Interviewer: The target is an Asp23/Gls24 family envelope stress response protein from an unclassified Spiroplasma, possibly just one domain of it.

Its sequence is: MYLNVKQSEKGSINIAEGVVAGILKEQINRFILKSVKDFDIRVFISSDRSIYITINMFLSKTEDAITLSESAIIASVNKSVKTLTNLTPKNVAFAYIKK

The starting binder, a nanobody numbered sequentially along its chain, is: QVQLQESGGGLVQPGGSLRLSCTASESIRNIVVMGWYRQISGKERELVARIFIRSGATDYSDSVKGRFTITRDNTKNTVYLQMNSLKRGDTAVYYCNAIVLRDGDLEQIWGQGTQVTVSS

Structure prediction before any mutation:
Amino acid sequence: MYLNVKQSEKGSINIAEGVVAGILKEQINRFILKSVKDFDIRVFISSDRSIYITINMFLSKTEDAITLSESAIIASVNKSVKTLTNLTPKNVAFAYIKK
Amino acid sequence: QVQLQESGGGLVQPGGSLRLSCTASESIRNIVVMGWYRQISGKERELVARIFIRSGATDYSDSVKGRFTITRDNTKNTVYLQMNSLKRGDTAVYYCNAIVLRDGDLEQIWGQGTQVTVSS
């Protein structure tokens, strides 16, 4: 889901959010275990260029523990966003959603 | 050995045009972004323009919008920077940059740089 940030002189902020999200999805796929059926990444870039990232994990079932390392994923996302934008996200949040 | 091959720099008068090119070696796989940064003497390296390979989306610094255009040759690992209406403030070393996805990590690759001088 994309947020319509106010129209910049470029008019491209929404497109940039989707492009960054696509690269991050491809990149973090290596951390995703079989217990996670699907995941989604939302990237929001505010008008002051602050970056907010939400990672939604869709679970098919739980074995009492999620074996994902949030810290490893956060480190990888921070590094990648820094590479793509020269900025570090203000926040990387996880949501776990059971079907 | 050479991962990014740059060409097209030189001396030009104010108001003139130049076209830079950058070709990535065929040995470089999974390029996700290509573009140009520049270093104006006494300043830090700054983004000029880049193109996201899969989407075709472009990103330009405010200082070059409307004057510079980045394009890509779909048949080669090549990007071009068309620089029009050049100003003395555009004088810099221009560096090709590629961002590649390698083993789940994004890595940057830099060219050697090419001098662009805008002077009468």

Where does it sit?

Designer: On a helical surface, where the target's hydrophobic V19, I23 and L84 lie alongside its polar E26, Q27, R30, S80 and T83. The binder reaches it through CDR2 and CDR3. All structures here are computed, as is every verdict on whether a change strengthens binding, weakens it or leaves it alone.

Interviewer: The starting design is our first reference. What happens with G104F and L106F in CDR3?

Designer: The variant scores below it. In the reference, the G104 backbone hydrogen-bonds to target Q27, while L106 nestles against target I23, S80, T83 and L84. Two added rings might crowd this area, but the variant has no reliable pose to show it.

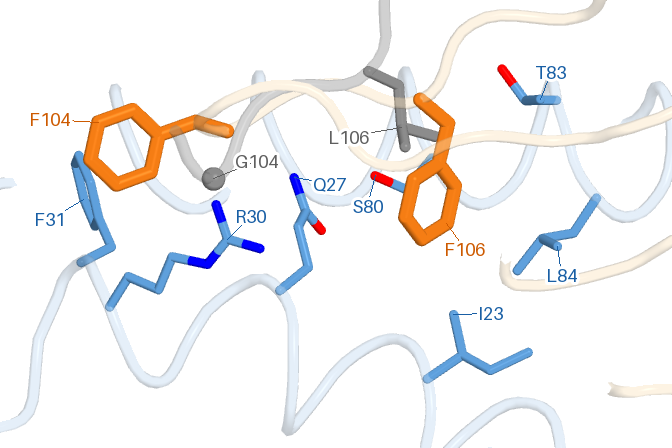
G104F and L106F near target Q27, R30, T83 and L84, with old side chains gray, new ones orange and target residues blue. These views use one predicted model apiece and draw its polar contacts as dashes; the text follows the consensus of the predictions, so the two can differ.

Interviewer: What about D59Y in CDR2, with I99V in CDR3?

Designer: Predicted affinity is far lower. D59 has no stable contact to lose, whereas I99 rests on target T83, which the shorter valine may struggle to reach. The variant's placement is too uncertain to tell.

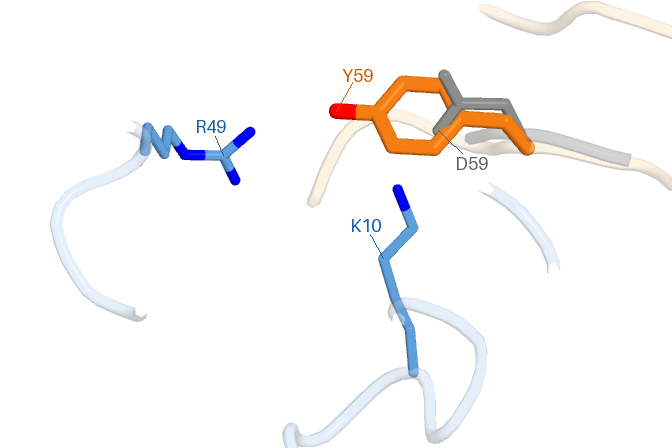
D59Y overlaid on the reference pose, with target K10 and R49.

Interviewer: And F52N in CDR2, with L106I?

Designer: The modelled interface deteriorates sharply, leaving no trustworthy pose. F52 normally covers target V19 and I23, a greasy patch that seems ill suited to a small polar amide. Isoleucine keeps position 106 hydrophobic but branches closer to the backbone, so it could also fit poorly.

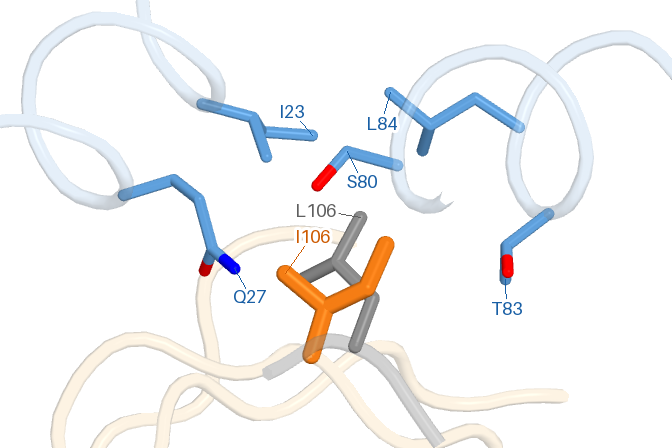
L106I beside target I23, Q27, S80, T83 and L84.

Interviewer: How do G56S, G104Y and Q108M fare together?

Designer: They are expected to help, and this variant becomes the reference. The pose shifts. Y104 keeps the backbone hydrogen bond to target Q27, adds one to S76, and lies against R30 and F31, offering surface that glycine lacks. Binder L101 also gains target R30. S56 makes no lasting contact, and M108 touches target T83 as glutamine does. Tyrosine is a plausible contributor, though its effect is not isolated.

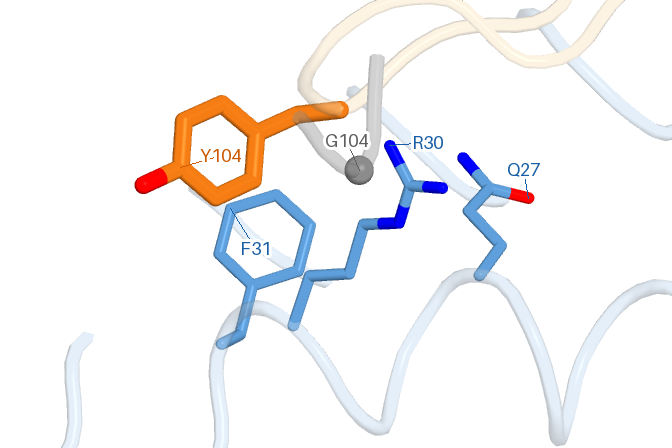
G104Y with target Q27, R30 and F31.

Interviewer: Next come R50S and S55R in CDR2, plus L106F.

Designer: That variant is greatly inferior by the score, and its docking is unresolved. R50 hydrogen-bonds to the backbone of target L84, a reach serine probably cannot match. S55 only grazes target V19, so arginine adds bulk and charge near a hydrophobic residue. The ring at 106 is another suspect.

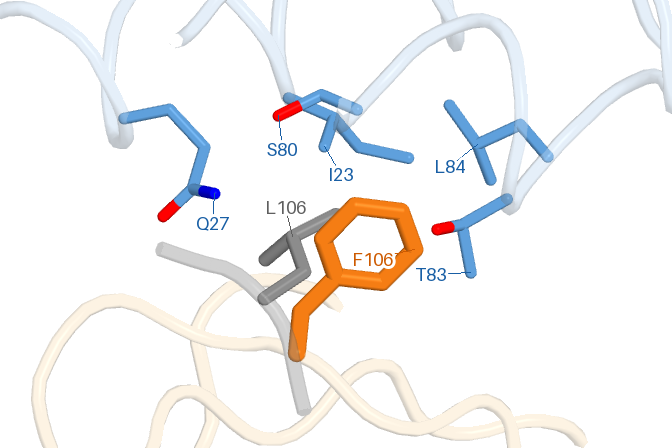
L106F among target I23, Q27, S80, T83 and L84.

Interviewer: What do D59S and D105E do?

Designer: Predicted affinity is lower. In this reference, D59 contacts target N14 and hydrogen-bonds to its backbone, while serine merely brushes target M1 and Y2. The longer E105 forms salt bridges with target R30 and K79, where aspartate reaches only K79. But the pose moves, and binder L101 and D103 lose target R30 while Y104 loses F31. Those losses may outweigh the added bridge.

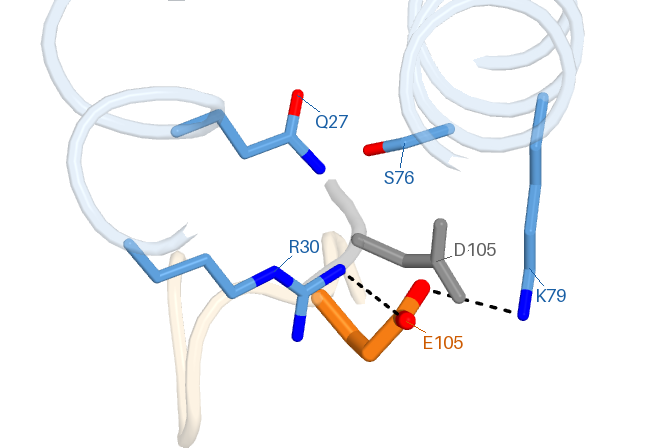
D105E with target Q27, R30, S76 and K79.

Interviewer: And in CDR1, N30G with V33T?

Designer: The pair is expected to hurt. Binder N30 lightly touches target R30, and V33 skims target I23 and L84; neither replacement holds a contact. In the shifted pose, D105 gains a salt bridge to target R30, but L101 loses that residue and Y104 loses target F31 and S76. These CDR1 residues may help position CDR3.

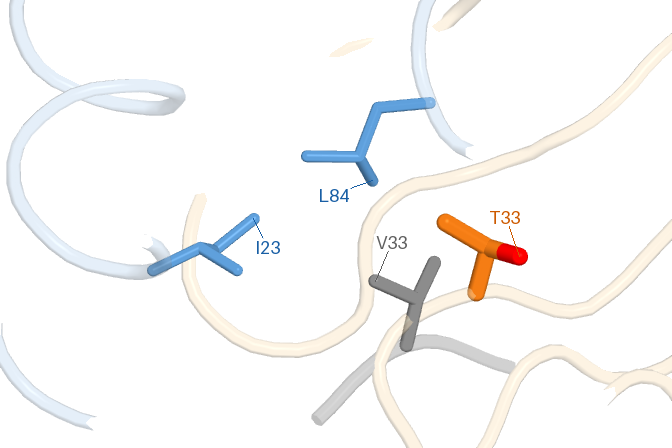
V33T near target I23 and L84.

Interviewer: How about A57Y in CDR2, with D103E in CDR3?

Designer: The modelled interface improves, giving a new reference. Alanine hardly reaches target V19, whereas tyrosine lies on both I15 and V19, plausibly covering more hydrophobic surface. Position 103 trades a backbone hydrogen bond to target R30 for packing against it. As the pose adjusts, binder V32 gains target I23 and R54 packs against target E26, although Y104 slips off R30.

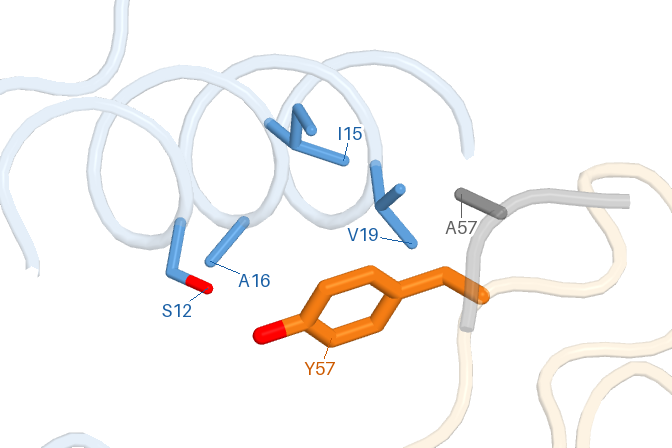
A57Y beside target S12, I15, A16 and V19.

Interviewer: What follows from Y57N, L101V and L106F?

Designer: The variant scores far below the reference and yields no dependable pose. Asparagine removes the ring covering target I15 and V19, valine shortens the side chain lying on target E26 and Q27, and phenylalanine enlarges position 106. Any of them could disturb the fit.

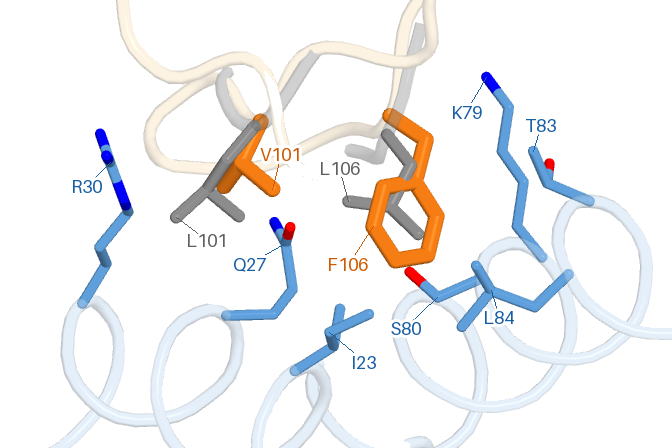
L101V and L106F overlaid on the reference pose, near target I23, Q27, R30, T83 and L84.

Interviewer: And V32T with D59G?

Designer: The modelled interface deteriorates. V32 leans on target I23, and D59 now touches target Y2; both contacts disappear as the pose shifts. Threonine is about valine's size, but its hydroxyl is probably less welcome against isoleucine, and glycine has no side chain to offer.

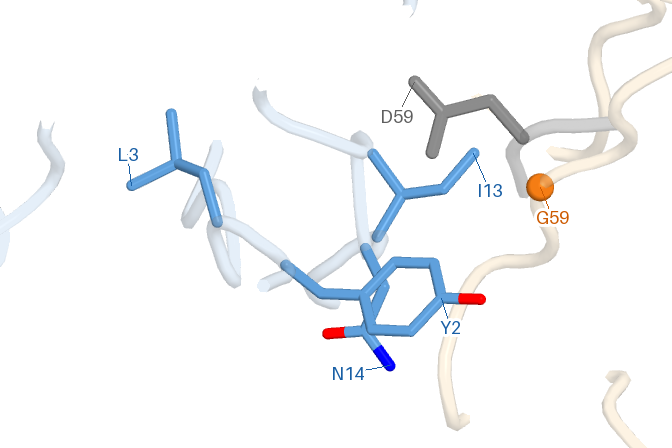
D59G with target Y2, L3, I13 and N14.

Interviewer: What about L101F and Y104I?

Designer: Predicted affinity is about the same, so the reference stays. F101 keeps leucine's contacts with target E26 and Q27 and adds I23 and R30. I104 retains the backbone bond to target Q27 and the contact with F31, gaining R30 but losing the bond to S76. In the shifted pose, binder D105 takes over target S76, while R54 packs less on E26. The gains and losses may simply cancel.

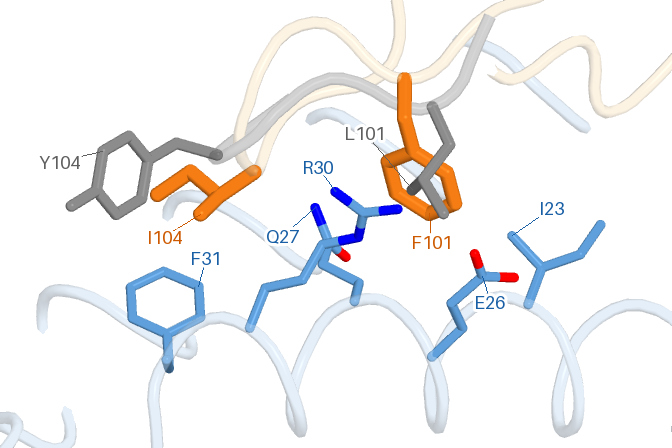
L101F and Y104I against target I23, E26, Q27, R30 and F31.

Interviewer: And L101N together with D105E?

Designer: This variant is superior by the score and becomes the reference. N101 replaces leucine's packing with a hydrogen bond to target Q27, a natural pairing of amides. E105 bridges target R30 as well as K79. The pose shifts, bringing Y104 against target Q27 and R30, and L106 against Q27. Meanwhile Y104 loses target S76, L106 loses I23, and R54 packs less on E26. D105E also appears in a poorer variant with D59S, so its value may depend on the surrounding residues.

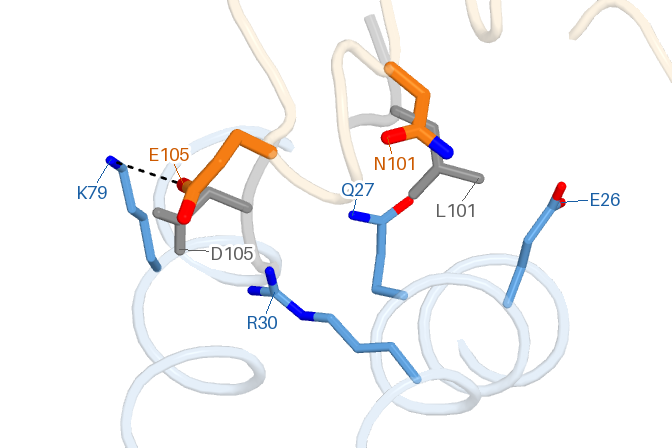
L101N and D105E with target E26, Q27, R30 and K79.

Interviewer: What happens with Y104K and L106I?

Designer: They are expected to hurt badly. I106 touches the same target residues as leucine. K104 gives up tyrosine's packing and the bond to target Q27, making only a backbone bond to R30, and E105 loses its bridge to that arginine. Lysine's positive charge may be unwelcome there. New contacts from binder N101 to target E26 and M108 to T83 apparently do not compensate.

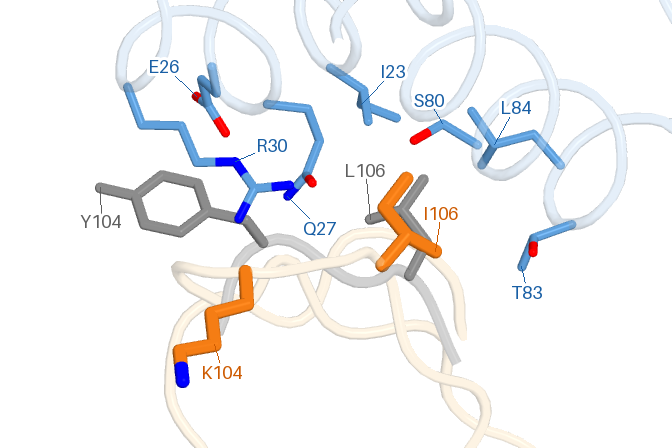
Y104K and L106I near target Q27, R30, S80, T83 and L84.

Interviewer: How do Y57L and E103W compare?

Designer: They score below the reference. Y57 now spans target I15, A16 and V19, and the smaller leucine misses I15. Tryptophan at 103 only grazes target R30, just as glutamate does in this pose. Binder L47 gains target M1 and M108 gains T83, but E105 packs less on K79. Reduced coverage at 57 is one possible cause.

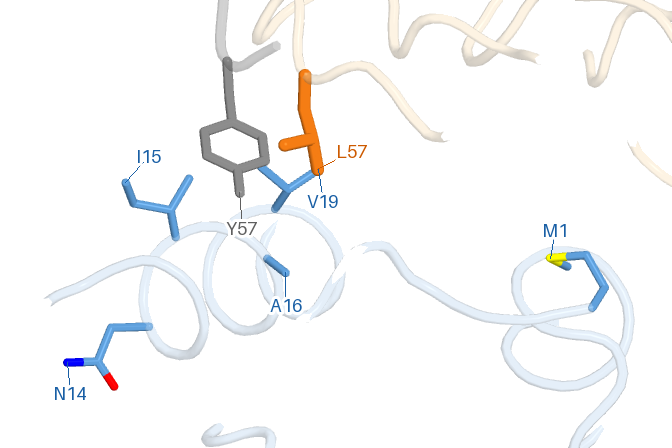
Y57L with target M1, N14, I15, A16 and V19.

Interviewer: What about I99A with Y104Q?

Designer: Predicted affinity is much lower. Alanine loses isoleucine's contact with target T83. Q104 still lies on target R30 but neither packs against Q27 nor bonds to it. Binder E103 gains a backbone bond to target R30 and M108 reaches T83, yet these seem poor substitutes for the two larger side chains.

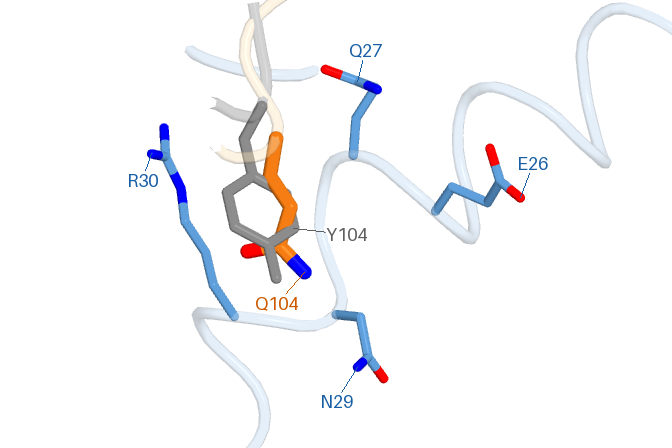
Y104Q beside target E26, Q27, N29 and R30.

Interviewer: And D59E with N101F?

Designer: The modelled interface deteriorates greatly. D59 has no persistent contact in this reference, and glutamate just brushes target Y2 and L3. F101 packs against target E26 and Q27 but cannot make asparagine's hydrogen bond. Binder Y104 and L106 lose their packing on target Q27, and E105 on K79. Phenylalanine is tolerated at 101 alongside I104, so the trouble may lie in its present neighbours or in D59E.

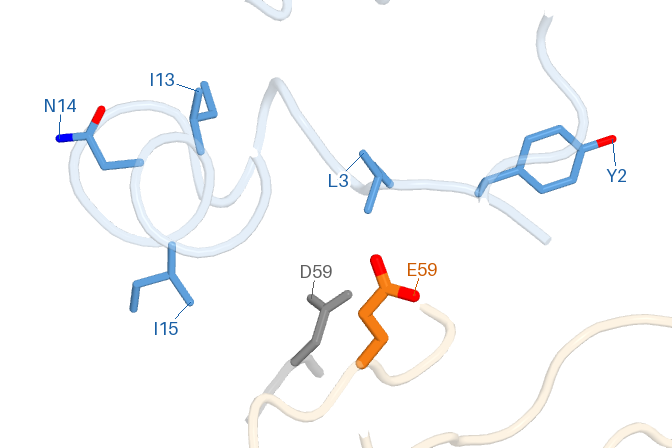
D59E near target Y2, L3, I13, N14 and I15.

Interviewer: What if D59E comes with L106Q?

Designer: That variant is far inferior by the score, with no convincing pose. Leucine sits against target Q27, S80, T83 and L84, and a polar amide may be costly to bury there. D59E could share the blame.

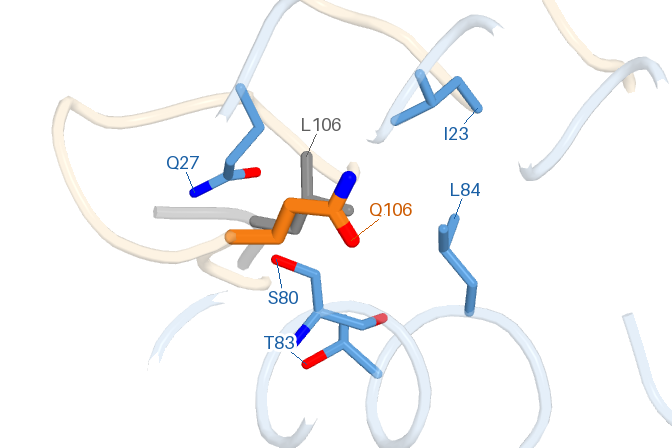
L106Q with target I23, Q27, S80, T83 and L84.

Interviewer: Which design comes out best overall?

Designer: The one carrying G56S, A57Y, L101N, D103E, G104Y, D105E and Q108M. It scores far above the start, though its predicted interface is only moderately confident.

Its sequence is: QVQLQESGGGLVQPGGSLRLSCTASESIRNIVVMGWYRQISGKERELVARIFIRSSYTDYSDSVKGRFTITRDNTKNTVYLQMNSLKRGDTAVYYCNAIVNREYELEMIWGQGTQVTVSS

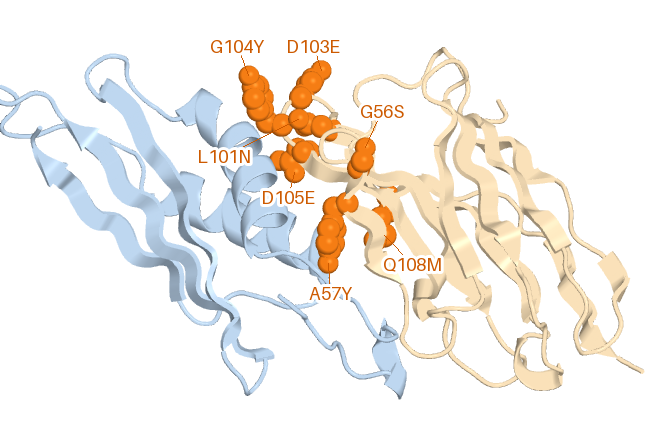
The whole final complex, with the target pale blue, the binder pale orange and side chains that differ from the start as orange spheres.

Interviewer: So what does this target want from a binder?

Designer: The predictions favor hydrophobic cover from binder V32, F52 and Y57 over target I15, A16, V19 and I23, with I99 on target T83 and L106 against target Q27, S80, T83 and L84. On the polar side, they favor an amide at 101 bonding to target Q27, a bulky uncharged residue such as Y104 over Q27 and R30, and glutamate at 105 spanning R30 and K79. Binder R50 holds the target's L84 backbone, and R54 pairs with its E26.

They discourage shrinking the hydrophobic contacts or making them polar, and placing lysine at 104. Every variant replacing L106 or D59 also scores lower, although D59's final contacts do not explain why. Since changes always come in groups, these preferences are inferences about residues working together.